Interviewer: The target is a VOC family protein from Gammaproteobacteria: MRTDTMLFARDVVATSRWYQDFLGMQSGHGGSEFEMLMDGDTLLLELHEIDADHNHGVSTTTPLGHGVLVFVHVDDPRAALGRARELGIEVLSDLQYNEQANMTEFTVRDPNGYAICICKSHWT

The starting binder is a nanobody, numbered sequentially along its chain: QVQLQESGGGLVEAGGSLRLSCLGSGLGFRYYTIGWFRQAPGKEREFVASINGSGTKTNYADSVKGRFTISRDNAKNTVYLQMSSLKPEDTAVYYCAGGYTDTYSVWGQGTQVTVSS

Where does it sit?

Designer: Every structure here is computed, and every verdict on binding is a prediction from a modeled interface, not a measurement. In CDR1, Leu27 rests against target Glu86 and Leu87, Arg30 against target Arg17, and Tyr31 against the target's helical Arg17, Trp18 and Asp21. In CDR2, Asn52, Gly53 and Ser54 gather around target Asp11, while Lys57 forms salt bridges with target Glu49 and Asp51. In CDR3, Tyr100 meets target Trp18 and Pro111, and Thr101 meets target Arg10.

Interviewer: What does Y31R/G53R/S54F/Y100F do?

Designer: Predicted affinity decreases sharply, and no reliable pose emerges. The changes remove the hydroxyls that hydrogen-bond to target Asp21, Asp11 and Trp18, and add bulk in CDR2. Any of these could contribute.

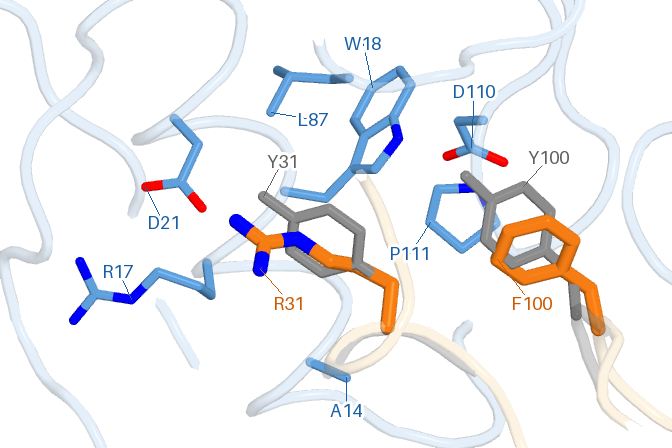
Y31R and Y100F overlaid on the earlier pose near target Trp18, Asp21 and Pro111, with old side chains gray, new ones orange and target residues blue. Throughout, dashed lines are the polar contacts of just the one model drawn; the description keeps to bonds found in a majority of the models.

Interviewer: And G99A, in CDR3?

Designer: It brings a large predicted gain and becomes the running best. Neither glycine nor alanine holds a steady target contact here. However, neighboring Tyr100 gains a hydrogen bond to the target's Arg109 backbone and packing against Asp110, while binder Thr101 loses its packing on target Arg10. Alanine, being less flexible, may steady the loop in a useful shape.

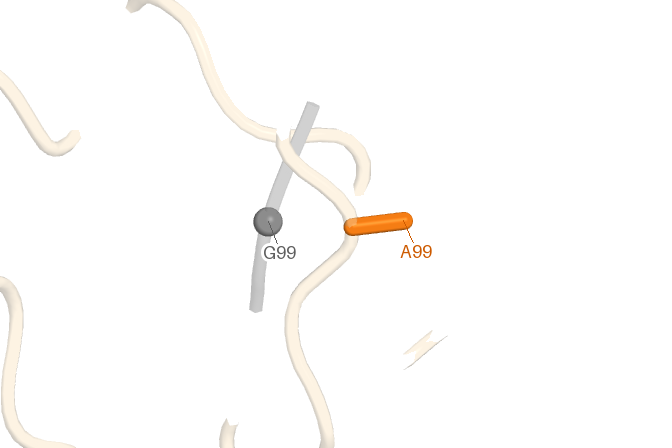
G99A, with no target residue near enough to draw.

Interviewer: With Ala99 carried forward, what about T101S?

Designer: It ranks worse. Threonine only grazes target Arg10 and the stretch from Arg109 to Gly113, and serine grazes just Arg109 and Pro111. Such faint contacts don't clearly explain the loss.

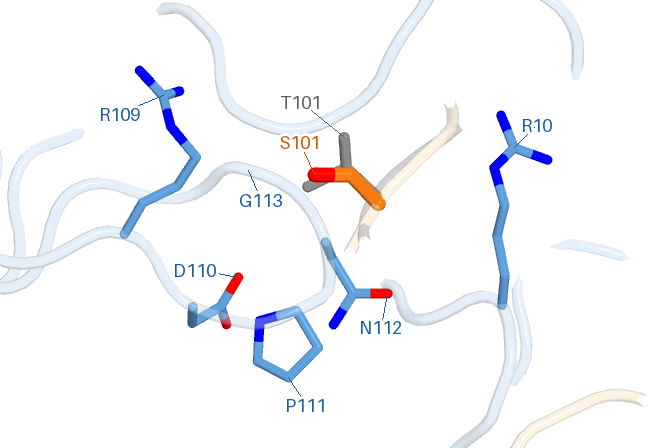
T101S beside target Arg10, Arg109 and Pro111.

Interviewer: How does Y31V/Y100D/T101L/D102Y fare?

Designer: It is expected to be a much weaker binder, and its placement is uncertain. Both tyrosines that meet target Trp18 are gone, as is the charge behind binder Asp102's salt bridge to target Arg10. Their effects can't be separated here.

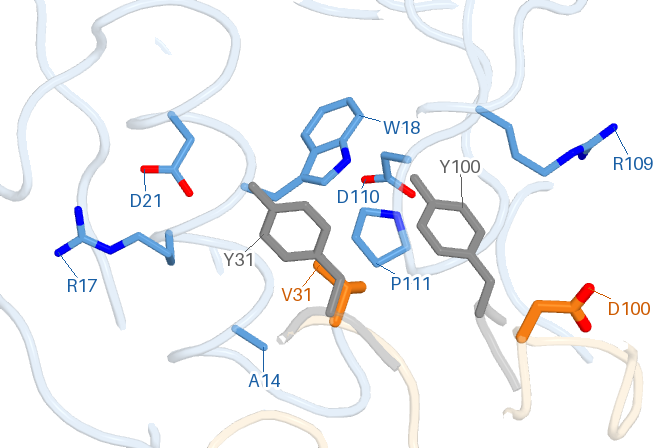
Y31V and Y100D overlaid on the earlier pose near target Trp18, Asp21 and Asp110.

Interviewer: What about L27F/R30Q/Y31D/Y100F?

Designer: That design is far inferior by the score, with no dependable pose. Aspartate at 31 would bring negative charge toward target Asp21. Phenylalanine at 100 keeps the ring but lacks the hydroxyl for hydrogen bonding to target Trp18 and Arg109.

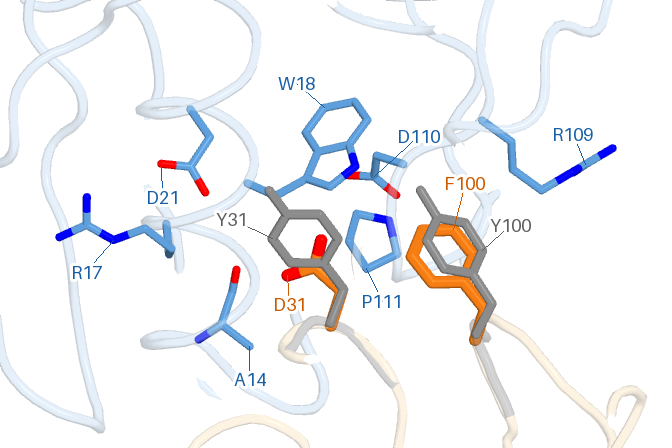
Y100F and Y31D overlaid on the earlier pose near target Trp18, Asp21 and Arg109.

Interviewer: And N52S/G53S/S54G/K57R, all in CDR2?

Designer: It is a large predicted loss, and the binder can't be placed confidently. In the running best, residues 52 to 54 all hydrogen-bond to target Asp11, and Lys57 pairs with target Glu49. Moving the glycine may reshape this turn, and arginine may fit differently from lysine.

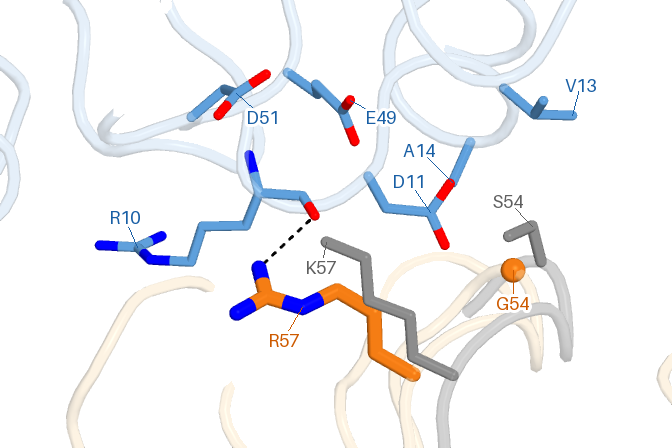
K57R and S54G near target Asp11, Glu49 and Asp51.

Interviewer: What happens with L27E/Y31W/S54H/D102F?

Designer: It ranks far worse and has no convincing pose. A charge replaces the leucine lying against target Leu87, bulkier residues replace the partners of target Asp21 and Asp11, and phenylalanine cannot form the salt bridge to target Arg10. Each is a plausible cause.

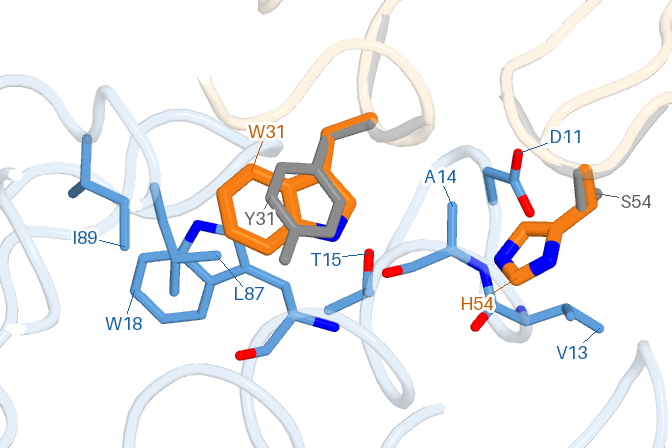
Y31W and S54H overlaid on the earlier pose near target Asp11, Val13 and Trp18.

Interviewer: How about Y31K/N52S/S54G/K57R?

Designer: Predicted affinity decreases greatly, leaving the pose unresolved. Lysine at 31 could in principle pair with target Asp21, but it has no ring to lay against Trp18 and would approach positive Arg17. The binder also loses Ser54's hydroxyl, so the cause is ambiguous.

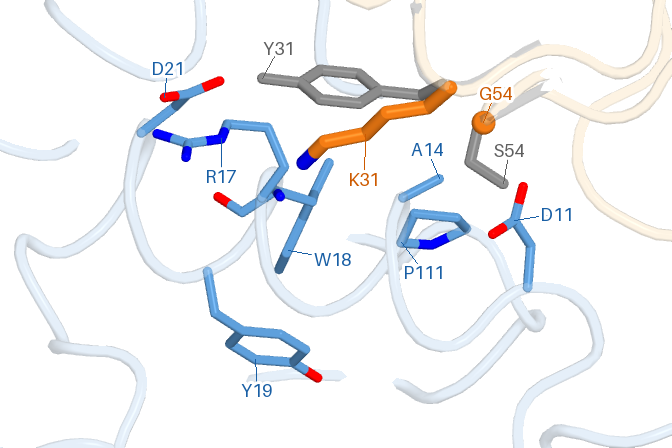
Y31K and S54G overlaid on the earlier pose near target Asp11, Arg17 and Asp21.

Interviewer: What does R30F/N52S/T101A/Y104W give?

Designer: Predicted affinity increases, and these changes join Ala99 in the running best. Arg30 sat beside the like charge of target Arg17, whereas neutral Phe30 lies across Val13, Ala14 and Arg17 on that helix. Ala101 nestles against target Arg109 and makes a backbone-to-backbone hydrogen bond with target Pro111, while binder Tyr100 gains packing on that same arginine.

Ser52 keeps the hydrogen bond to target Asp11, and position 104 has no steady contact before or after. Less repulsion and a closer CDR3 fit are reasonable explanations, but no single change can take the credit.

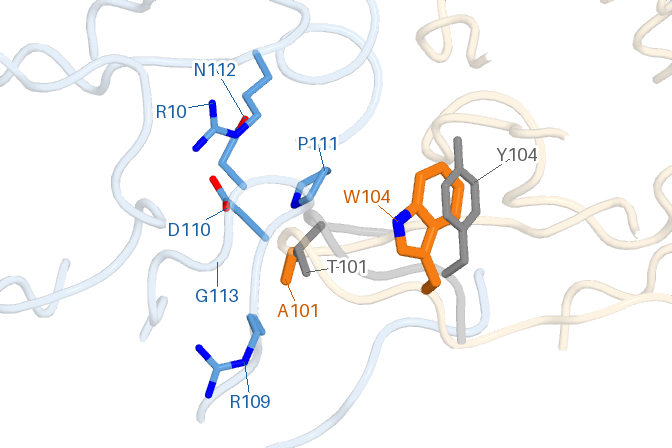
T101A and Y104W, shown with target Arg10, Arg109 and Pro111.

Interviewer: From there, what about S52I/S54E/T56V/Y100K?

Designer: The predicted loss is large, with no trustworthy pose. Both serines hydrogen-bonded to target Asp11. Isoleucine's side chain cannot, and glutamate would bring a like charge. Binder Thr56 only brushed the target, but replacing Tyr100 removes a well-packed ring.

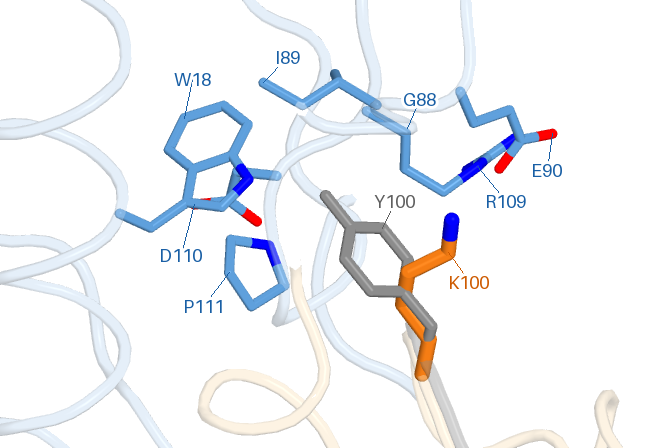
Y100K near target Trp18, Arg109 and Pro111.

Interviewer: And G53D/S54R/K57T/Y100K?

Designer: It ranks far worse, and its position on the target is unclear. Asp53 would put an acid beside target Asp11, and Thr57 cannot form salt bridges with target Glu49 and Asp51. Losing binder Tyr100 probably adds to the cost.

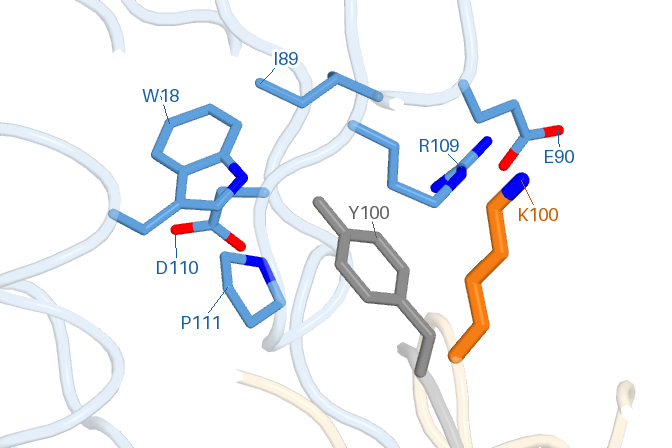
Y100K overlaid on the earlier pose near target Trp18, Asp110 and Pro111.

Interviewer: What does Y31D do alone?

Designer: The design is expected to be a much weaker binder, and this one change is enough to leave it without a reliable pose. Tyrosine lay against target Arg17, Trp18 and Asp21 and hydrogen-bonded to the last. Aspartate is probably too short to cover that patch, and Asp21 may repel it.

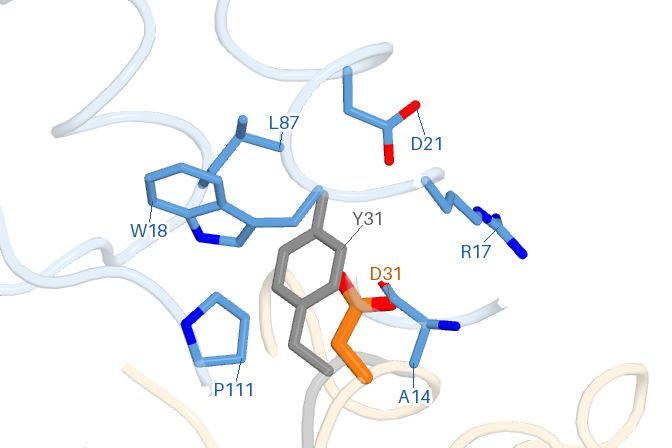
Y31D overlaid on the earlier pose near target Arg17, Trp18 and Asp21.

Interviewer: How does S52N/T56S/K57R/A101T compare?

Designer: It is far inferior by the score. Arg57 keeps the bonds to target Glu49 and the Arg10 backbone, but loses the Asp51 salt bridge and lysine's packing. Thr101 touches target Arg109 and Pro111 without alanine's backbone hydrogen bond. Asn52 still bonds to target Asp11 but no longer packs there, and Ser56 makes no steady contact. Binder Tyr100 and Asp102 also lose some packing, although Leu27 gains contact with target Glu86. Several small losses may be adding up.

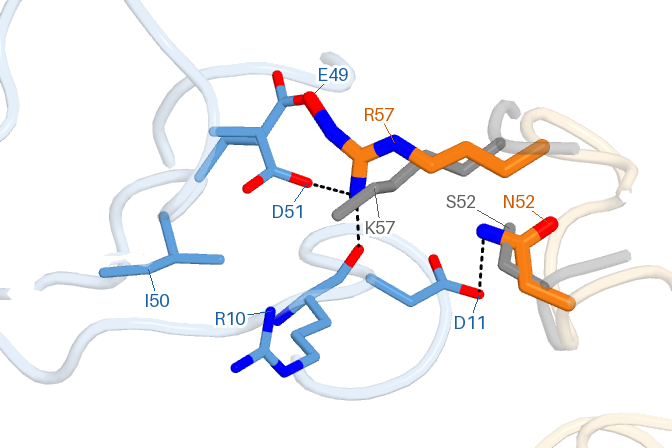
K57R and S52N near target Asp11, Glu49 and Asp51.

Interviewer: What about Y100R alone?

Designer: Predicted affinity decreases steeply. Arginine hydrogen-bonds to the backbone of target Gly88, giving up tyrosine's bonds to Trp18 and Arg109 and its packing along Arg109 to Pro111. Binder Ala101 loses its packing too, while Leu27 picks up target Glu86. This spot seems to suit a flat ring with a polar tip better than a flexible, charged chain.

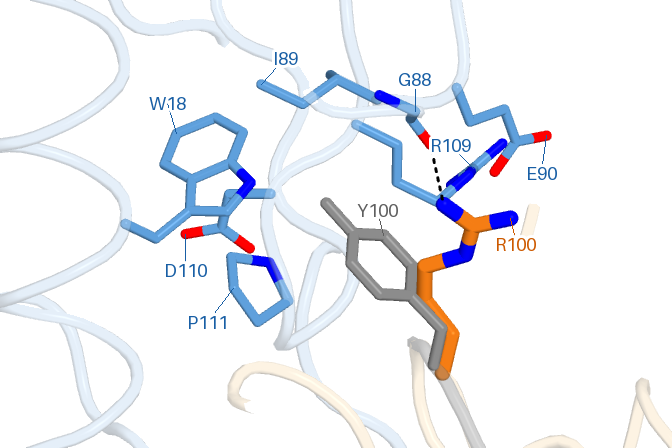
Y100R among target Trp18, Gly88, Arg109 and Pro111.

Interviewer: And S54T?

Designer: It ranks far worse. Threonine retains serine's hydrogen bonds to target Asp11 and its contact with Val13, and even adds packing on Asp11. Binder Lys57 loses its packing on target Glu49. The added methyl might nudge the loop, but the contacts don't explain so large a drop.

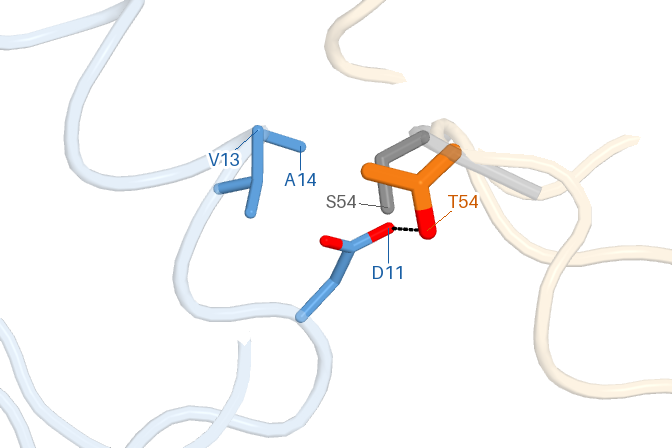
S54T beside target Asp11, Val13 and Ala14.

Interviewer: Which design is best overall?

Designer: The one carrying R30F/N52S/G99A/T101A/Y104W. It ranks far better than the start, and its predicted interface is moderately confident. Its sequence is: QVQLQESGGGLVEAGGSLRLSCLGSGLGFFYYTIGWFRQAPGKEREFVASISGSGTKTNYADSVKGRFTISRDNAKNTVYLQMSSLKPEDTAVYYCAGAYADTWSVWGQGTQVTVSS

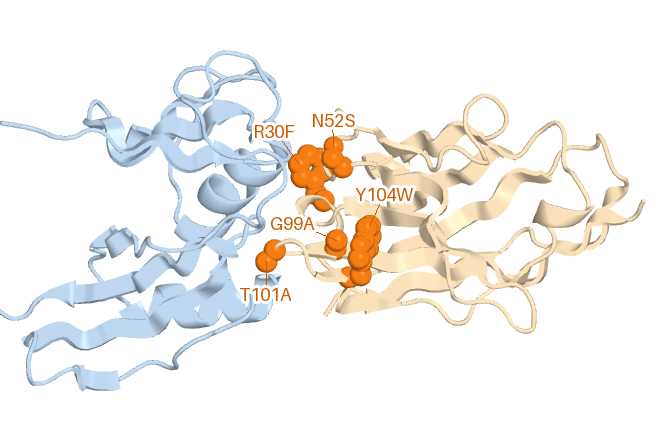
The whole final complex, with the target pale blue, the binder pale orange and side chains that differ from the start as orange spheres.

Interviewer: So what does this target want from a binder?

Designer: The predictions favor tyrosines at 31 and 100, which combine packing with hydrogen bonds around target Trp18. They also favor alanine over glycine at 99 and serine over threonine at 54. Single changes support each of these.

The evidence is less direct for the rest, which comes from combined changes. It points to Phe30 on the target helix, small Ser52 and Gly53 around target Asp11, Lys57 pairing with target Glu49 and Asp51, Ala101 against target Arg109 and Pro111, and Asp102 opposite target Arg10. Binder Trp104 has no demonstrated role.

The predictions argue against swapping either interface tyrosine for a charged residue, adding bulk or acids beside target Asp11, and assuming that a similar side chain will do the same job.